The site on this target, a DUF2703 domain-containing protein from Chloroflexota, poses a mixed chemical problem. A helical stretch sets oily phenylalanine rings beside negatively charged glutamates, and the nearby loops add more charges and backbone groups that can hydrogen-bond. A binder has to cover the nonpolar surface while making up for the water it strips from the polar groups.

Target sequence: MEKIQFLFIEECPSTEQTWNDLLDCLNILGITIQPERIAIQDDFEAEFHCFQGSPSIKVDGVDLWKRDQAEFHMGYRSYTTPDGLSDRPTQEMLTDQLKLHL

Starting design, an 85-residue minibinder: SDIRELIKKTAKASPDDLKDVIEEFFETKLGAKVKSVDVVPFPDGIIVVPVKYIDKDGDNWKALITFVNEDGKLKMVRFRARFEN

In silico complex, binder last:
Amino acid sequence: MEKIQFLFIEECPSTEQTWNDLLDCLNILGITIQPERIAIQDDFEAEFHCFQGSPSIKVDGVDLWKRDQAEFHMGYRSYTTPDGLSDRPTQEMLTDQLKLHL
Amino acid sequence: SDIRELIKKTAKASPDDLKDVIEEFFETKLGAKVKSVDVVPFPDGIIVVPVKYIDKDGDNWKALITFVNEDGKLKMVRFRARFEN
């Protein structure tokens, strides 16, 4: 694990909670890598970053919940959580995904 | 043109060599300083290749190149580049 990127659109209401959950997960796991915040501002940036909706987290260039469709645009995504569909991953989901890269 | 030459070089490359072929082309033919090349595969043979580079005039660019791998043969299907500040 060499880099962590947090990708979002400015209007996304889930941004700060997801960011804070990410920071908490990194701290709990003892990961000292500082994640980079990347604000996706247009469809070219979405395509360039292979952005599959706000919010997204990438580790070493790969989205933690990479979808198979190569469709990239400004927009939001859904996460399937134990409590149903959500506009962000749970902290437990983040922790579990980050552990796979240790 | 330069894009036509890149198409020819990448058509002869294996997917494993694609990053190096693109980097060499940008550096040797375009006189660019390559900052990064990522090769991102998707199903149905789709490969997305984002490139960050500095051109010979010192300007920053992002290029986005898309390939389709058909039975081991790469075809470039899209090329876009955008000037960055």
């Amino acid at each position: 694990m060499e880099k962590i990127q947090f990708l979002f659109i400015e209007e996304c209401p889930s941004t700060e909670q997801t960011w804070n959950d990410l920071l908490d997960c990194l701290n709990i796991l003892g990961i000292t890598i500082q994640p980079e915040r990347i604000a996706i501002q247009d469809d070219f940036e979405a395509e360039f970053h292979c952005f599959q909706g706000s919010p997204s987290i990438k580790v070493d260039g790969v989205d933690l919940w990479k979808r198979d469709q190569a469709e990239f645009h400004m927009g939001y995504r859904s996460y399937t959580t134990p409590d149903g569909l959500s506009d962000r991953p749970t902290q437990e989901m983040l922790t579990d995904q980050l552990k796979l890269h240790l | 043109s330069d894009i036509r030459e890149l198409i020819k070089k990448t058509a002869k490359a294996s997917p494993d060599d694609l990053k190096d072929v693109i980097e060499e082309f940008f550096e040797t033919k375009l006189g660019a300083k390559v900052k990064s090349v990522d090769v991102v595969p998707f199903p149905d043979g789709i490969i997305v290749v984002p490139v960050k580079y500095i051109d010979k005039d010192g300007d920053n660019w992002k290029a986005l190149i898309t390939f389709v791998n058909e039975d081991g043969k790469l075809k470039m299907v899209r090329f876009r580049a955008r000037f960055e500040n």

All structures and binding outcomes here are computed, and none is measured. The binder meets the site with four strands and adjoining loops. Every mutation is in the binder, and each candidate is made from and compared with the best design so far.

## Candidate 1: Pro41Val and Asp71Gly

With Pro41Val and Asp71Gly, binding is predicted to improve. Position 41, on strand 1, keeps its backbone hydrogen bond to target Lys66, and loop position 71 has no lasting target contact before or after. Binder Val48 gains contact with target Phe72. Valine suits a strand better than proline does, but neither mutation can be credited alone. Both are carried forward.

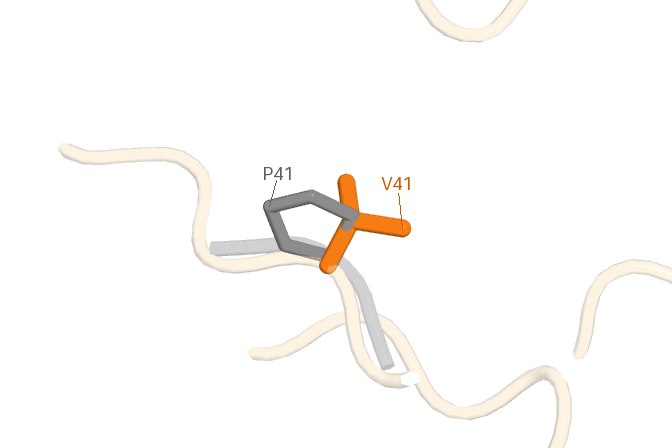
Pro41Val, with no target residue near enough to draw; close-ups show the old side chain in gray, the new one in orange and target residues in blue. These views use one predicted model apiece and draw its polar contacts as dashes; the text follows the consensus of the predictions, so the two can differ.

## Candidate 2: Lys62Ile

Introducing Lys62Ile sharply decreases predicted affinity. On strand 3, the lysine lies against target Phe44 and Phe48 and forms a salt bridge with Glu45. The variant has no reliable modelled placement. Isoleucine offers nonpolar surface but probably lacks the reach and charge needed here, so lysine stays.

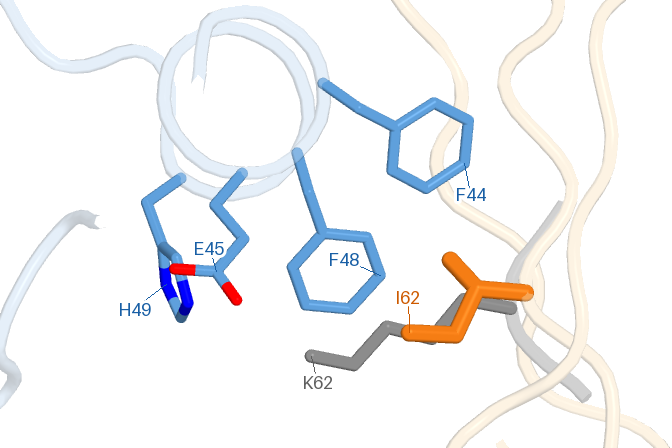
Lys62Ile with target Phe44, Glu45, Phe48 and His49.

## Candidate 3: Phe42Glu

The Phe42Glu variant is predicted to be much the weaker binder. The strand 1 phenylalanine touches target Cys50, Lys66, Ala70 and Phe72, whereas the variant cannot be placed with confidence. Swapping a broad ring for a charge that is costly to bury probably undoes this packing, and the mutation is dropped.

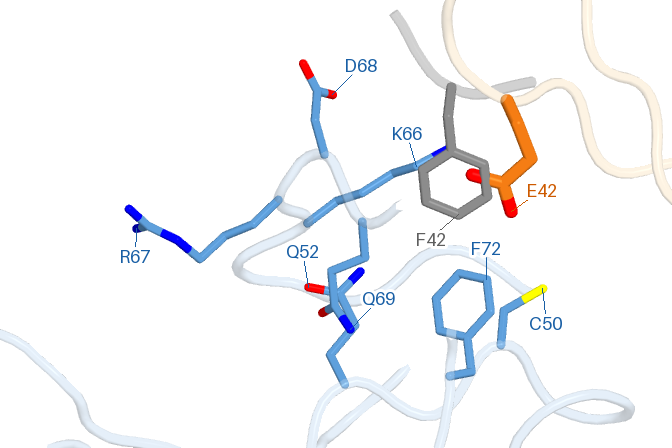
Phe42Glu with target Cys50, Lys66, Asp68, Phe72 and neighbors.

## Candidate 4: Lys52Asn and Leu64Phe

As for Lys52Asn with Leu64Phe, the binder ends up binding far worse in the prediction. Lys52, on strand 2, rests against target Phe48, and Leu64, on strand 3, meets target Phe44, Glu47 and Phe48. No dependable pose emerges. Asparagine may be too short or phenylalanine too bulky, but the effects cannot be separated. Neither is kept.

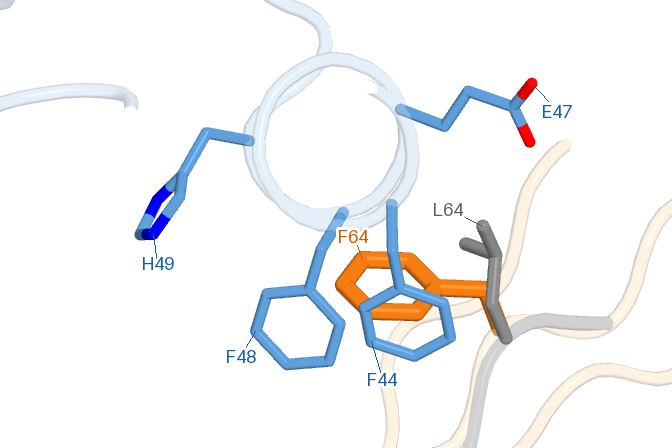
Leu64Phe, laid onto the earlier design's pose, with target Phe44, Glu47, Phe48 and His49.

## Candidate 5: Arg80Ala and Arg82Gln

Under Arg80Ala and Arg82Gln, computed affinity goes down steeply. Both strand 4 arginines lie against target Phe44, with Arg80 forming a salt bridge to target Glu47 and Arg82 to target Asp42 and Glu45. The variant's position is uncertain. Losing positive charge opposite this acidic patch is a likely cause, though each mutation's share is unknown. The arginines stay.

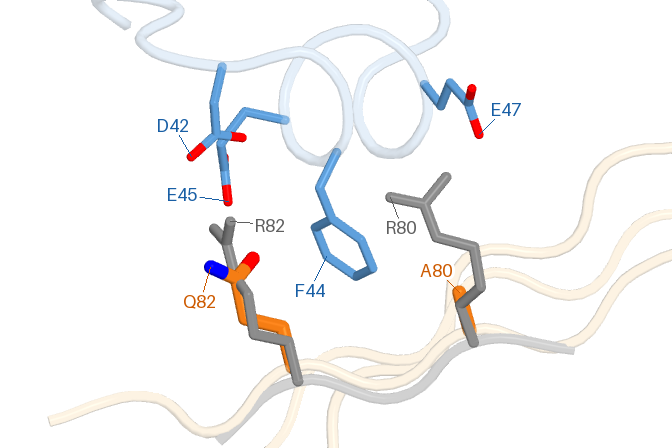
Arg80Ala and Arg82Gln, laid onto the earlier design's pose, with target Asp42, Phe44, Glu45 and Glu47.

## Candidate 6: Arg82Phe

Consider Arg82Phe. Predicted affinity is greatly lowered, and no trustworthy complex results. A ring could in principle sit against target Phe44, but it cannot replace the salt bridges to target Asp42 and Glu45. This single mutation suggests that position 82 needs its charge, and it is discarded.

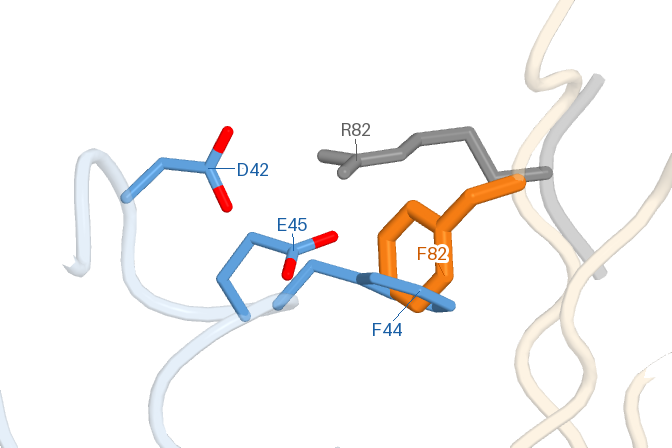
Arg82Phe, laid onto the earlier design's pose, with target Asp42, Phe44 and Glu45.

## Candidate 7: Pro50Glu

With Pro50Glu, predicted binding is severely compromised. The strand 2 proline sits against target Phe48, and without it the binder has no convincing placement. Glutamate brings negative charge toward an acidic helix and removes a compact, rigid ring, either of which could matter. Proline is retained.

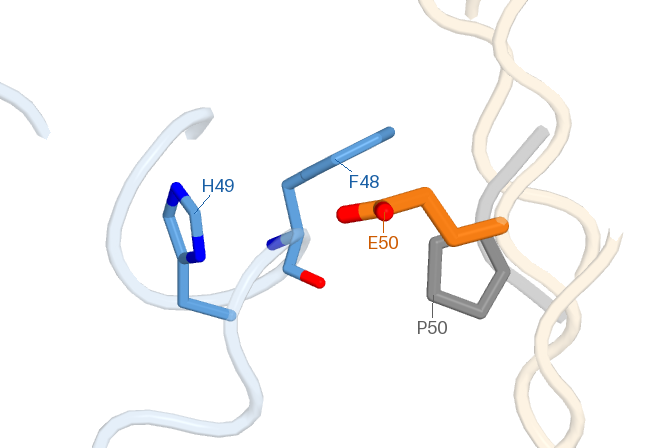
Pro50Glu, laid onto the earlier design's pose, with target Phe48 and His49.

## Candidate 8: Arg80Lys

Introducing Arg80Lys leaves predicted affinity about unchanged. Lysine preserves both the contact with target Phe44 and the salt bridge to Glu47, so a long chain with a positive tip appears sufficient. With no clear gain, the best design so far keeps arginine.

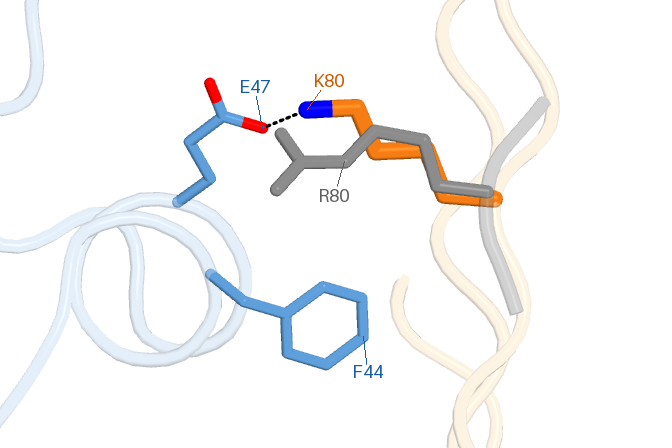
Arg80Lys with target Phe44 and Glu47.

## Candidate 9: Val40Leu

The Val40Leu variant is probably the weaker binder. Either side chain on strand 1 touches target Cys50, but binder Leu64 now loses contact with target Phe44. The larger leucine may shift how the sheet sits on the target. It is not carried forward.

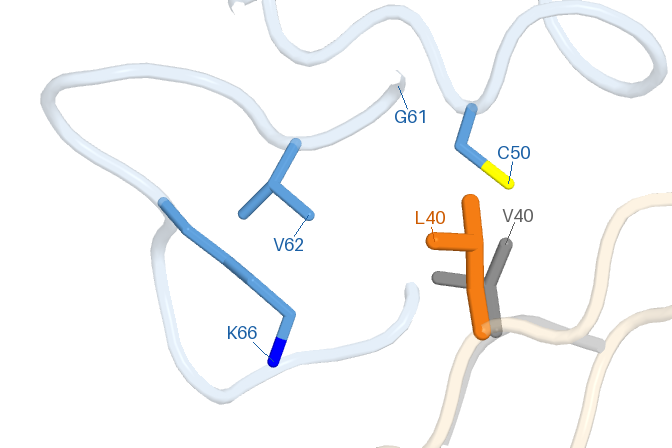
Val40Leu with target Cys50, Gly61, Val62 and Lys66.

## Candidate 10: Val40Asn

As for Val40Asn, the binder is predicted to end up binding better. Asparagine still touches target Cys50 and shows no new hydrogen bond, so the contacts do not explain the gain. Taken with leucine, it suggests that a modest polar group suits this spot better than extra hydrocarbon. Asn40 joins the best design so far.

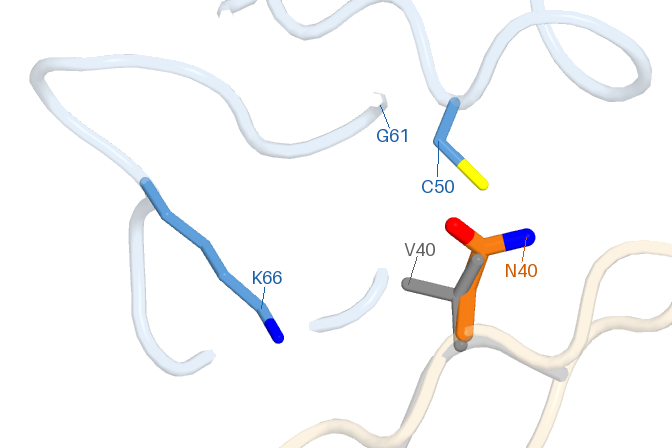
Val40Asn with target Cys50, Gly61 and Lys66.

## Candidate 11: Ile46Thr

Under Ile46Thr, computed affinity goes up. This strand 2 position touches target Ala70 before and after, leaving the cause unclear. Threonine keeps the branched shape that favors strands while being smaller and more polar, which may fit better beside the target loop. It is carried forward.

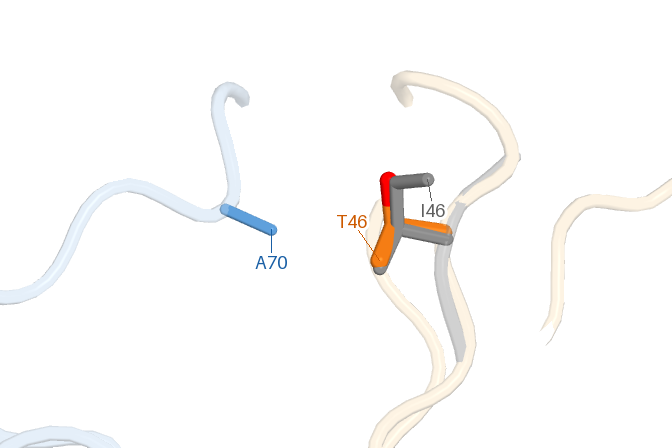
Ile46Thr with target Ala70.

## Candidate 12: Arg80Lys

Consider Arg80Lys again, now alongside Asn40 and Thr46. Predicted affinity is neither appreciably raised nor lowered. Lysine again lies against target Phe44 and pairs with Glu47, supporting the idea that either basic residue serves. Arginine remains.

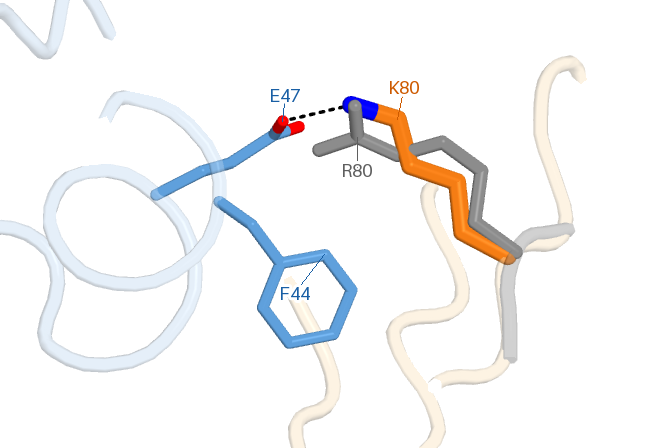
Arg80Lys with target Phe44 and Glu47.

## Candidate 13: Val51Ala and Leu64Asp

With Val51Ala and Leu64Asp, binding is expected to be badly compromised. Val51, on strand 2, only grazes target Phe48, while Leu64 sits against target Phe44, Glu47 and Phe48. The variant finds no reliable pose. An aspartate among those rings and beside a like charge is the more obvious suspect, but alanine could also weaken the strand. Both are dropped.

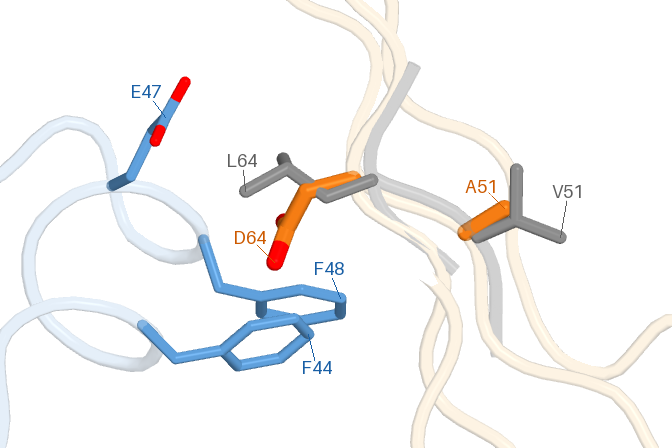
Val51Ala and Leu64Asp, laid onto the earlier design's pose, with target Phe44, Glu47 and Phe48.

## Candidate 14: Pro50Tyr and Leu64Thr

Introducing Pro50Tyr and Leu64Thr greatly decreases predicted affinity. Both original residues touch target Phe48, and the variant's placement is unresolved. Tyrosine may crowd that ring, while threonine may cover too little of it and of neighboring Phe44. Neither effect is isolated, and neither mutation is kept.

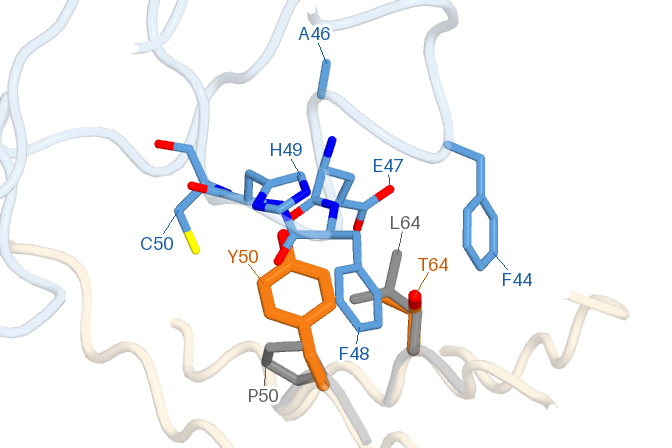
Pro50Tyr and Leu64Thr, laid onto the earlier design's pose, with target Phe44, Glu47, Phe48, Cys50 and neighbors.

## Candidate 15: Pro50Trp

The Pro50Trp variant is predicted to be by far the weaker binder. Proline's contact with target Phe48 gives way to an undetermined pose. Since acidic and aromatic replacements alike fare poorly, proline's small size or backbone constraint probably matters more than nonpolar character alone. Proline stays.

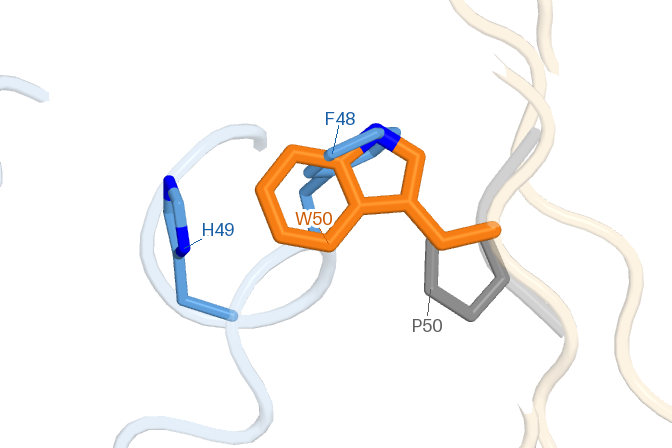
Pro50Trp, laid onto the earlier design's pose, with target Phe48 and His49.

## Candidate 16: Lys52Arg

As for Lys52Arg, the modelled binder ends up binding about as well as before. Arginine lies against target Phe48 just as lysine does, plausibly because both are long, flexible and positive. The best design so far keeps lysine.

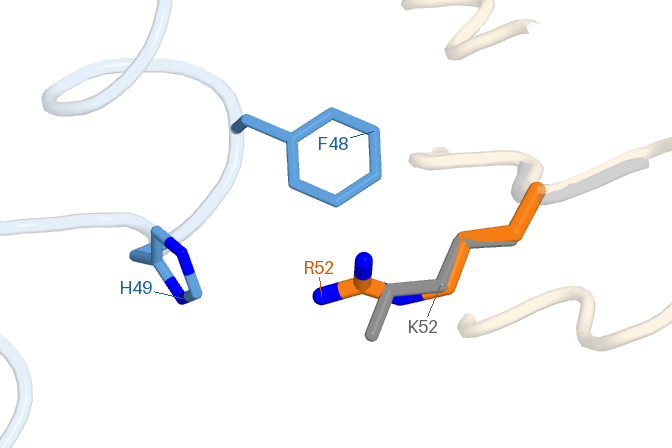
Lys52Arg with target Phe48 and His49.

## Candidate 17: Asp44Ser

Under Asp44Ser, predicted affinity goes down. The loop aspartate makes a backbone-to-backbone hydrogen bond with target Asp68, touches Gln69 and hydrogen-bonds to the backbone of Ala70. Serine bonds only with target Asp68. Binder Phe42 and Thr46 also lose target Ala70, and binder Val48 loses target Phe72. Aspartate seems to hold the target loop against its neighbors, and it is retained.

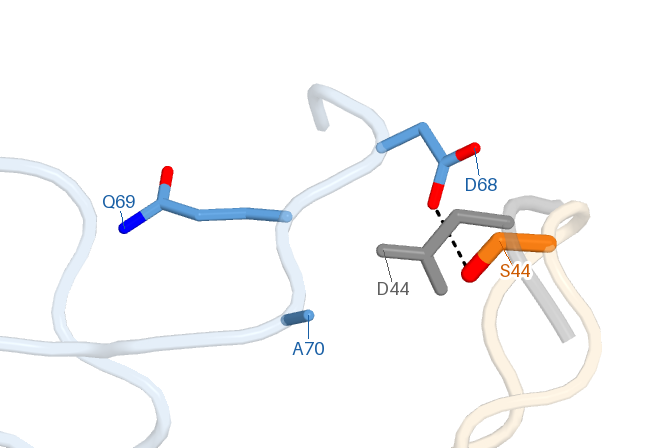
Asp44Ser with target Asp68, Gln69 and Ala70.

## Candidate 18: Thr46Arg

Consider Thr46Arg. Computed affinity is sharply lowered. Arginine still touches target Ala70 and adds hydrogen bonds to the backbone of Gln69 and Ala70. However, binder Val41 loses its bond to target Lys66, binder Phe42 leaves target Ala70, and binder Asp44 loses its backbone pairing with target Asp68. The long side chain apparently makes its bonds by displacing more valuable contacts. Threonine stays.

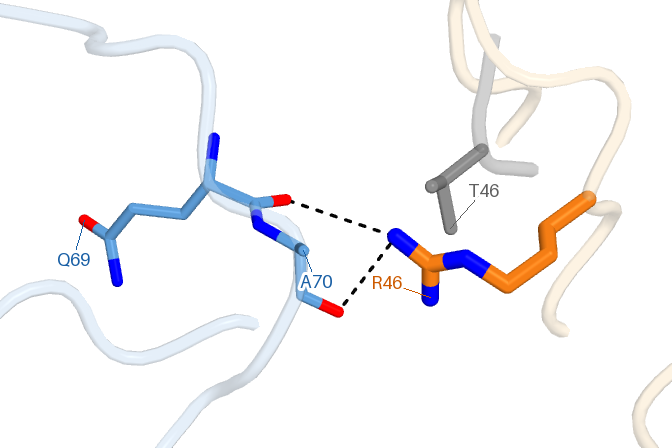
Thr46Arg with target Gln69 and Ala70.

## Candidate 19: Pro43Gly

With Pro43Gly, binding is predicted to improve. The loop proline simply rests against target Asp68, whereas glycine forms a backbone-to-backbone hydrogen bond with it. Glycine has the amide hydrogen that proline lacks, and more freedom to turn, either of which could allow this pairing. The mutation is kept.

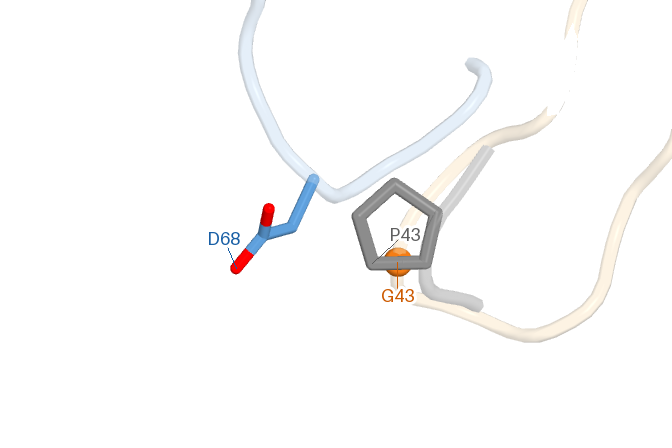
Pro43Gly with target Asp68.

## What this target asks of a binder

The best design overall carries Val40Asn, Pro41Val, Pro43Gly, Ile46Thr and Asp71Gly. It has a confidently modelled interface and is predicted to bind far better than the starting design.

Final sequence: SDIRELIKKTAKASPDDLKDVIEEFFETKLGAKVKSVDVNVFGDGTIVVPVKYIDKDGDNWKALITFVNEGGKLKMVRFRARFEN

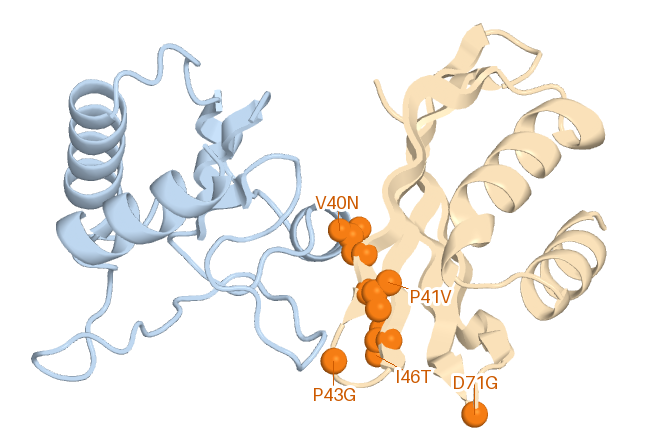
The whole final complex, with the target in pale blue, the binder in pale orange and side chains that differ from the start as orange spheres.

Against the target's helical patch, the predictions favor long, positive side chains that can lie along its phenylalanines and reach its carboxylates. These are binder Lys62, Arg82 and either arginine or lysine at 80, with Arg78, never varied, also pairing with target Glu47. Around target Phe48, they favor binder Pro50 and lysine or arginine at 52. Binder Leu64 also looks worth keeping, although it is only ever changed alongside another residue.

Against the target's loops, the predictions favor binder Phe42 as a nonpolar anchor, Gly43 and Asp44 for hydrogen bonds to the target backbone, and the modest polar residues Asn40 and Thr46. Val41 and Gly71 are supported only as a pair.

They disfavor removing the positive charge at binder positions 62 or 82, placing an acid at 42 or 50, shortening Asp44 to serine, and adding bulk at 40, 46 or 50. A new hydrogen bond appears to help only when the surrounding contacts survive it.